# Designing a minibinder against a Bacillaceae thioredoxin domain

The target is a thioredoxin domain-containing protein from Bacillaceae. Its site is a helical surface bordered by loops and the C-terminal tail, and the binder is a 77-residue miniprotein.

Target sequence: MIELNIEEINERLTKREDLFVFIYTPLCGTCTVAKKMLEVVEEMLPMIKIYTININQAPTFAQKWQVKSVPALYIFQKGFSVKQIYAFHSIMHVHQLLLPYTLIKKGDI

Starting binder sequence: MSAREKLQKLIFNFMKFAMNALMGGEDLPEDERITRDEFEEMLELMRELGQDPEVAPEVRRMKELYRRFYERWKAAQ

Structure prediction before any mutation:
């Protein structure tokens, strides 16, 4: 997963890109667990690229998109938030939530 | 069970393995820890399904992922 700053995220959203954005704070145990789940899922679903943003360095992002808590995964399509995930119950649950956002082809898992 | 159903079971057991490799078994709730039976089943399914042309590409991908997570787990020991 690749860390972006607020300017990089906003530039991509202004271009109406599709993005997966994981929102976290440093020294957050639940964020650490969620990040590892997303690391596995990103390896399994290579069409999905997940970017990370440290919310402490991006308060205007949190205000604009109404981020309620961390960890959070926001899914953007055409520059707008279409799904907000706050519950990271298990890796199987996270995989199921992200699977519809990938193109399934022969060999994909 | 069909090959696709067996593949789903393989994927499920692999995800538990991968989390255990990254987190260590002691840092996970017991119901999220991979059991010996689940691990052995994962390996058996990879071997069996790897010869099935319906799902062989998916199994080759699973074997590649298994090797990478195993090496990461081993390197962290």
């Amino acid at each position: 997963m690749i860390e972006l700053n607020i300017e990089e995220i906003n530039e991509r959203l202004t271009k109406r890109e599709d993005l997966f954005v994981f929102i976290y704070t440093p020294l957050c145990g639940t964020c650490t667990v969620a990040k590892k789940m997303l690391e596995v899922v990103e390896e399994m679903l290579p069409m999905i690229k997940i970017y990370t943003i440290n919310i402490n360095q991006a308060p205007t992002f949190a205000q604009k998109w109404q981020v309620k808590s961390v960890p959070a995964l926001y899914i953007f399509q055409k520059g707008f938030s279409v799904k907000q995930i706050y519950a990271f119950h298990s890796i199987m649950h996270v995989h199921q939530l992200l699977l519809p956002y990938t193109l399934i082809k022969k060999g994909d898992i | 069970m069909s090959a696709r159903e067996k593949l789903q079971k393989l994927i499920f057991n692999f995800m538990k393995f991968a989390m255990n490799a990254l987190m260590g078994g002691e840092d996970l709730p017991e119901d999220e820890r991979i059991t010996r039976d689940e691990f052995e089943e994962m390996l058996e399914l990879m071997r069996e399904l790897g010869q099935d042309p319906e799902v062989a590409p998916e199994v080759r991908r699973m074997k590649e992922l298994y090797r990478r997570f195993y090496e990461r787990w081993k390197a962290a020991q």

All structures and outcomes here are model predictions, plausible but untested by experiment. Each round edits the binder and compares the result with the baseline, the best design up to that point.

## The center of the site and its flanks

In round 1, M15D+E32N is a far poorer predicted binder than the starting design. Binder M15, on helix 1, lies against target M44, I91, M92 and H95, while loop residue E32 only grazes target H89 and S90. The variant has no reliable placement on the target. Burying aspartate in a largely nonpolar pocket, with little to replace the water it sheds, is the likelier cause.

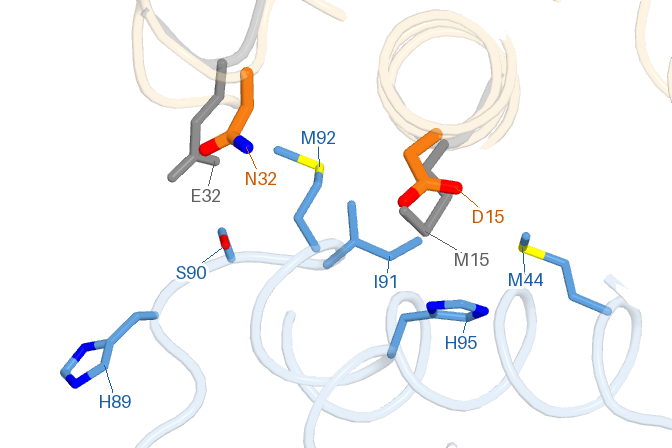
M15D+E32N is overlaid on the earlier pose near target M44, I91, M92 and H95, with old side chains gray, new ones orange and target residues blue. Each close-up shows one of several predicted models, with close polar atoms joined by dashes; only those that persist from model to model count as bonds in the text.

Round 2 tests L22W+L65Y+R68H, which ranks far worse. In the baseline, L22 touches target K36 and hydrogen-bonds to it through the backbone. On helix 3, L65 rests against target E43, M44 and I109, and R68 forms a salt bridge with E43. The model cannot settle on a bound arrangement, perhaps because the larger rings crowd the interface while the shorter, mostly neutral histidine gives up the ion pair.

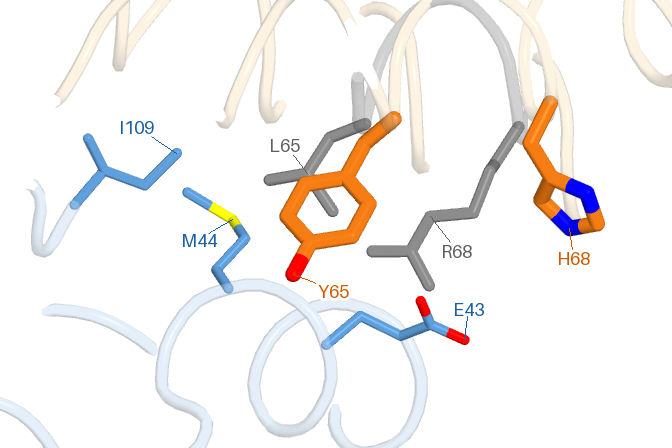
L65Y+R68H is overlaid on the earlier pose beside target E43, M44 and I109.

## The target's C-terminal tail

I11S+E58I, in round 3, is expected to reduce affinity sharply. Both binder residues originally meet target I109, and E58 also hydrogen-bonds to the backbone of target G107. No dependable complex emerges. Serine offers little nonpolar surface and an isoleucine side chain cannot hydrogen-bond, so either edit could loosen the hold on the tail.

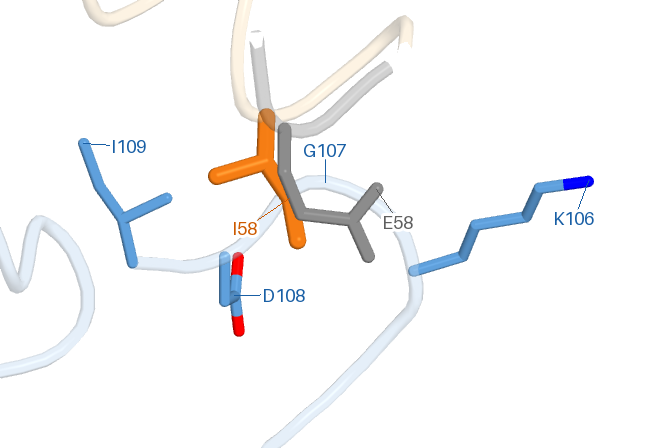
E58I is superimposed on the earlier pose alongside target K106 through I109.

Round 4 brings E58R+R61L, computed to be strongly unfavorable. Binder R61 normally links two parts of the site, touching target I109 and hydrogen-bonding to the backbone of target E43. Leucine cannot make that bond, and arginine at 58 reverses the charge near the tail's lysines. Both may matter, but the variant's position is too uncertain to tell.

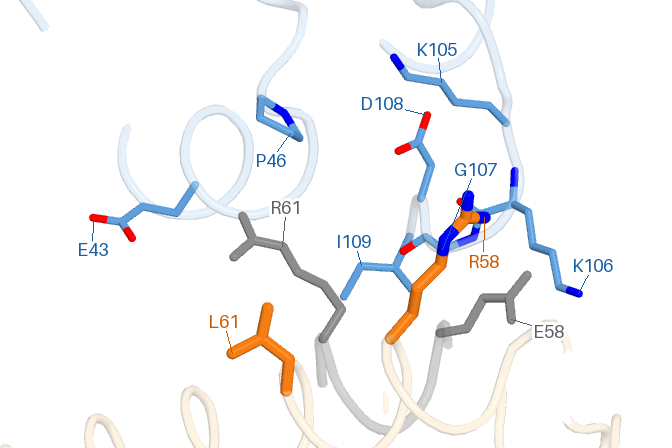
E58R+R61L is superimposed on the earlier pose near target E43, K106, G107 and I109.

With M15N+R61H, round 5 ranks far worse and gives no trustworthy binding mode. Asparagine is uncharged but still polar, and probably suits the pocket around target M44 and I91 poorly. Histidine may also lack the length that lets binder R61 reach both the target's E43 backbone and I109.

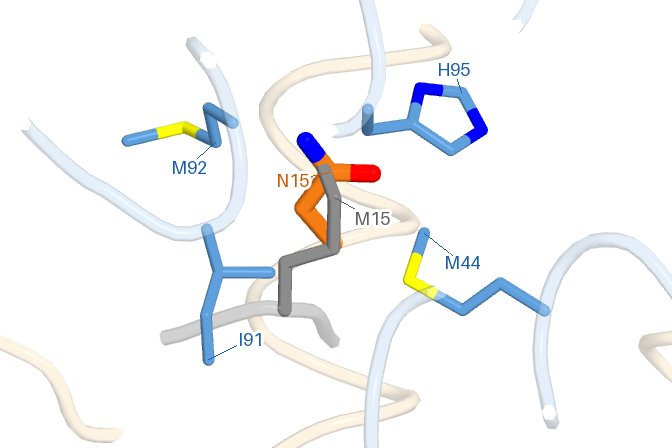
M15N is shown with target M44, I91, M92 and H95.

## The face of helix 1 and the rim of helix 3

Round 6, F14Y+M15R+F69M, yields a much poorer predicted binder, with no well-defined placement. Binder F14 and M15 share target M44, while F69 covers target V40 and E43. The edits bring a hydroxyl and a positive charge to this mostly nonpolar region and remove the ring at 69. The charge at 15 is a plausible culprit, though it is not tested alone.

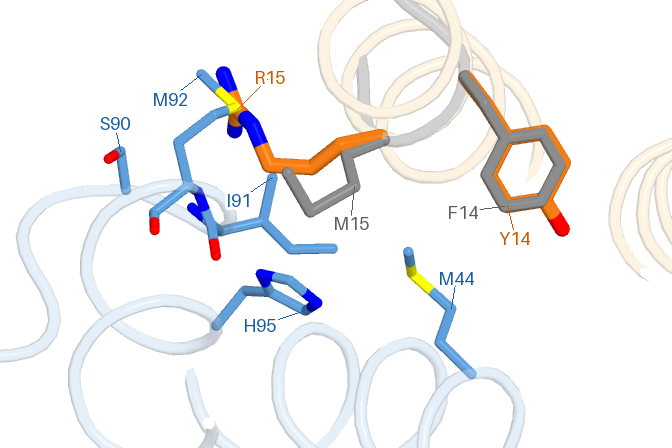
M15R+F14Y is laid over the earlier pose near target M44, I91, M92 and H95.

A large drop in affinity is expected from F12S+P57Y+R68L in round 7. The original binder residues serve separate regions: F12 meets target M92, P57 meets K106, and R68 pairs with E43. The variant does not dock convincingly. Losing both an aromatic contact and a salt bridge could account for this, and the role of the tyrosine is unclear.

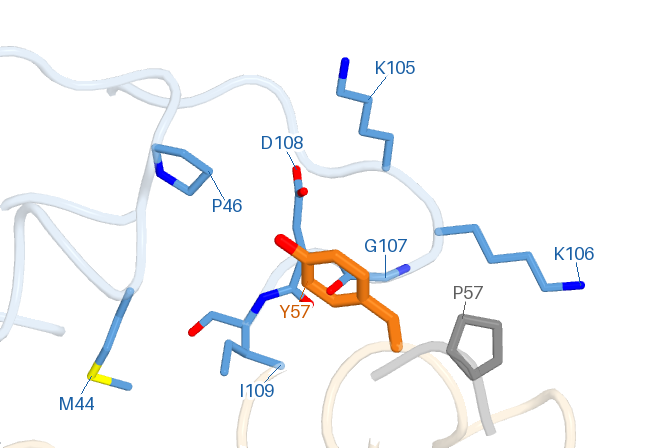
P57Y is laid over the earlier pose near target P46, K106 and I109.

In round 8, F14L+A18Y+L22P is computed to be highly unfavorable, and its bound position is unresolved. Leucine offers target M44 less surface than F14 does, and tyrosine may not fit where the small A18 faces target V40. Proline, which lacks a backbone amide hydrogen, could distort helix 1 where L22 meets target K36.

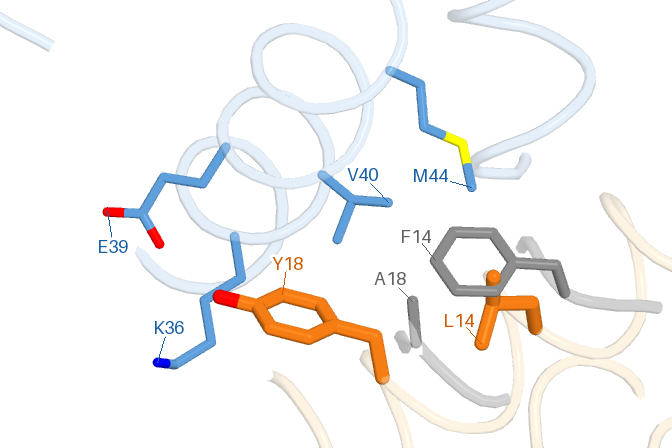
A18Y+F14L is shown with target K36, E39, V40 and M44.

Round 9 pairs R61L+R68S and ranks far below the baseline, without a credible complex. Both binder arginines engage target E43, R61 through the glutamate's backbone and R68 through its carboxylate. Neither replacement is positively charged or as long, which suggests that at least one of these polar links helps position helix 3.

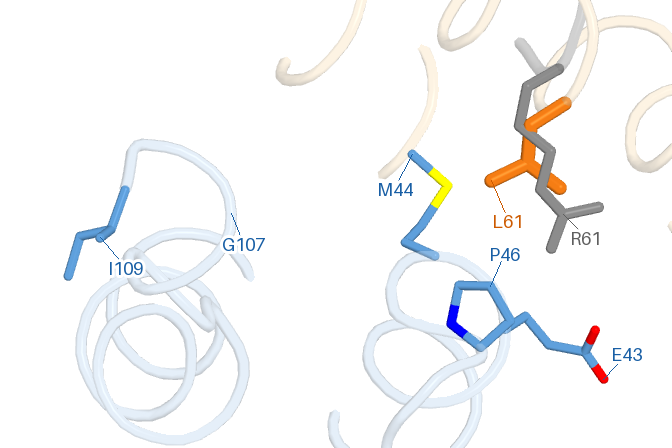
R61L is shown among target E43, M44, P46 and I109.

M15L+R72Y ranks about level with the baseline in round 10 and is not kept. Leucine preserves methionine's contacts with target M44, I91, M92 and H95, consistent with a pocket that wants a sizeable nonpolar side chain. Binder R72 has salt bridges to target E39 and E43, whereas Y72 makes no lasting contact here. New contacts from binder I11, M19 and R61, to target M44, K36 and P46 respectively, may offset that loss.

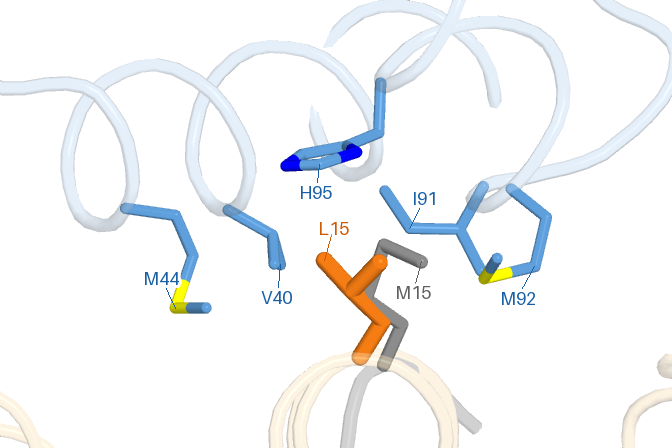
M15L is shown with target V40, M44, I91, M92 and H95.

For round 11, M15T+R61W+R72Y is a far poorer predicted binder and cannot be placed with confidence. Because round 10 tolerates R72Y, suspicion falls on the other edits. Threonine is short and partly polar for the pocket at target M44 and I91, and a rigid tryptophan may not reproduce binder R61's link between E43 and I109.

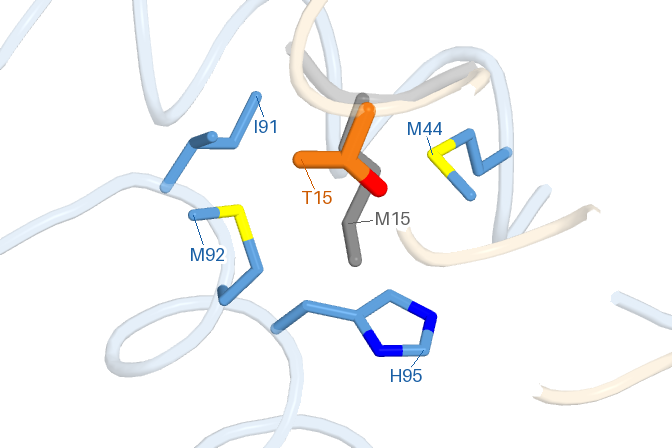
M15T is overlaid on the earlier pose with target M44, I91, M92 and H95.

## Target K36 and the binder's loop

Round 12 introduces L22R+M23W+R72Y, which is expected to enhance affinity and becomes the baseline. Binder M23 only touches target K36, but W23 lies along both K36 and E39 and hydrogen-bonds to the K36 backbone. Tryptophan suits such an edge, offering a broad ring for the side chains' carbon segments and an NH donor. R22 gives up leucine's K36 contacts and leans on target V40. Y72 trades arginine's salt bridges for packing and a hydrogen bond with target E43.

Elsewhere, target M92 passes from binder M15 to I11, M19 gains target K36 and V40, and A18 and L65 lose V40 and E43 respectively. The tryptophan is an appealing explanation for the gain, but no edit is isolated.

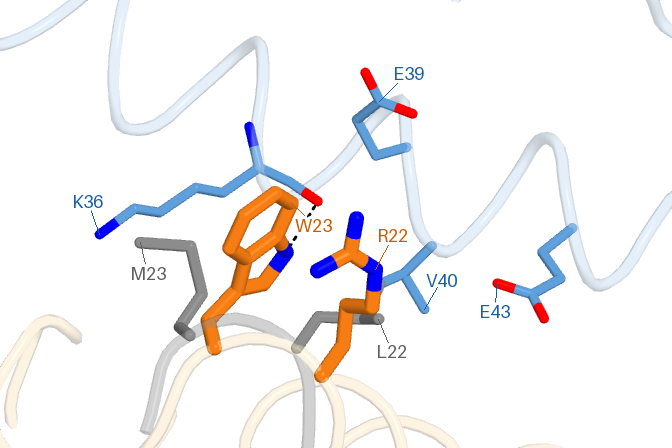
M23W+L22R is shown with target K36, E39, V40 and E43, the old binder laid onto the new pose.

Adding M19L+D31E in round 13 gives a better predicted binder, and both edits are carried forward. On helix 1, L19 keeps methionine's contacts with target K36, M37 and I91 but loses V40. Loop position 31 has no persistent target contact before or after, and neighboring E32 loses its packing against target I91. These contacts do not explain the gain. Leucine's lower flexibility could help, though that is conjecture.

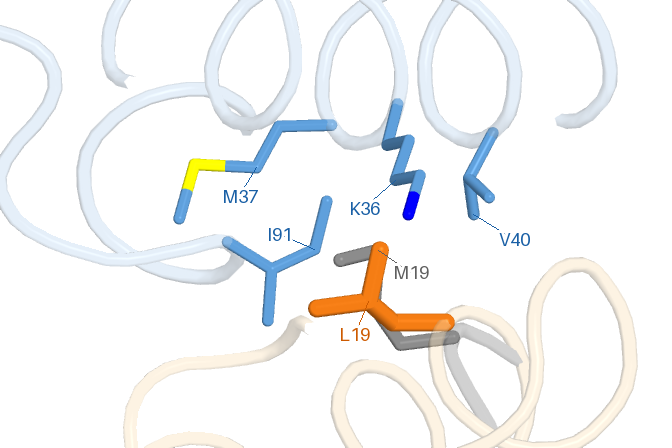
M19L is shown with target K36, M37, V40 and I91.

Round 14, W23M+E32N+K63R, ranks worse and is dropped. Methionine at 23 still touches target K36 but loses the hydrogen bond and the E39 contact. In the baseline, binder E32 lies against target M37 and S90 and bonds to the I91 backbone; N32 gives up M37 and adds a backbone bond to H89. Position 63 stays clear of the target.

Binder M15 and A18 regain target M92 and V40, but I11 loses M92, P29 loses V33, and R22 leaves V40 to sit near the like-charged K36. The result is consistent with a useful role for W23, without separating it from the loop edit.

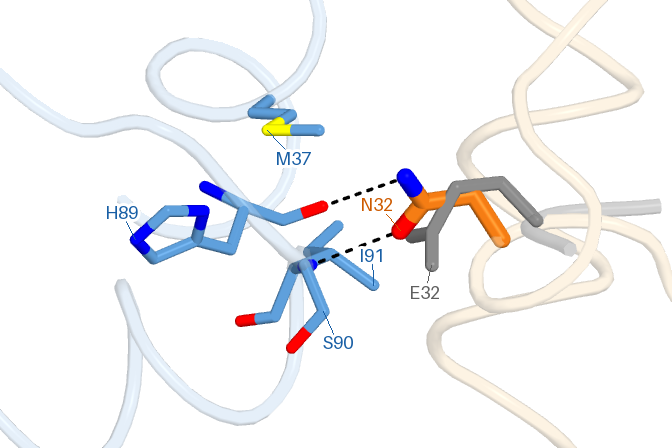
E32N is shown beside target M37, H89, S90 and I91.

## Nonpolar contacts with target M44 and I109

L65F+Y72G is computed to be very unfavorable in round 15, and the binder shifts on the target. Where L65 meets target M44 and I109, F65 meets L45 and P46. Glycine loses tyrosine's hold on target E43 and may weaken helix 3. Helix 1 gains contacts with target Q96, M92 and M44, but binder I11, F14 and M15 lose M92, M44 and I91 respectively. Together with L65Y in round 2, this hints that an aromatic ring is too bulky at 65, although both come with other edits.

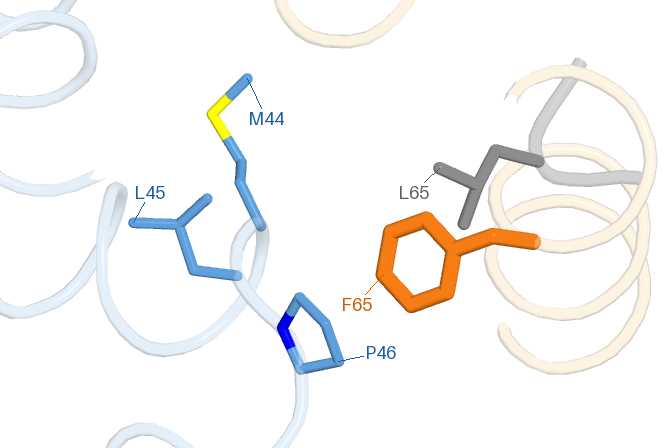
L65F is shown with target M44, L45 and P46, the old binder laid onto the new pose.

In round 16, I11L+M62G is expected to reduce affinity greatly. L11 keeps isoleucine's contacts with target M92 and I109. On helix 3, however, M62 sits against I109 whereas G62 hardly reaches it, and binder R61 loses that contact too. The glycine is the likelier cause, since it removes nonpolar cover from the target's last residue and makes the helix more flexible.

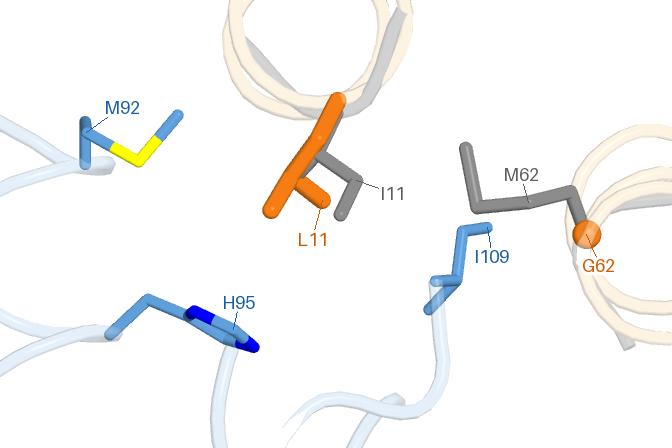
I11L+M62G is shown with target M92, H95 and I109.

## What the target wants from a binder

The best design is that of round 13, carrying M19L+L22R+M23W+D31E+R72Y. It is a far better predicted binder than the start, and its interface is modelled with confidence.

Final binder sequence: MSAREKLQKLIFNFMKFALNARWGGEDLPEEERITRDEFEEMLELMRELGQDPEVAPEVRRMKELYRRFYEYWKAAQ

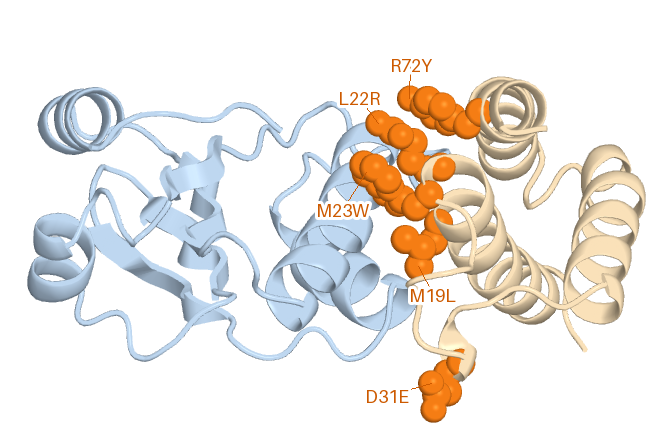
The final complex shows the target in pale blue, the binder in pale orange and side chains that differ from the start as orange spheres.

Most edits are tested in groups, so individual preferences are inferences. At the center, the predictions favor nonpolar side chains: methionine or leucine at binder 15 against target M44, I91 and H95, supported by F12, F14, L19 and F69. Binder I11, M62 and L65 give target I109 nonpolar cover, with E58 and R61 alongside.

At the rim, the predictions favor side chains that can both pack and make polar bonds. Binder W23 lies across target K36 and E39, R22 rests on V40, and R68 and Y72 engage E43, while R61 bonds to the M44 backbone in the final design. From the binder's loop, D27 pairs with target K36 and E32 bonds to the I91 backbone.

The predictions disfavor designs with polar or charged residues at binder 15, aromatic rings at 65, or glycine or proline in the contacting helices. Every variant that replaces E58, R61 or R68 also ranks far worse, so these are best retained.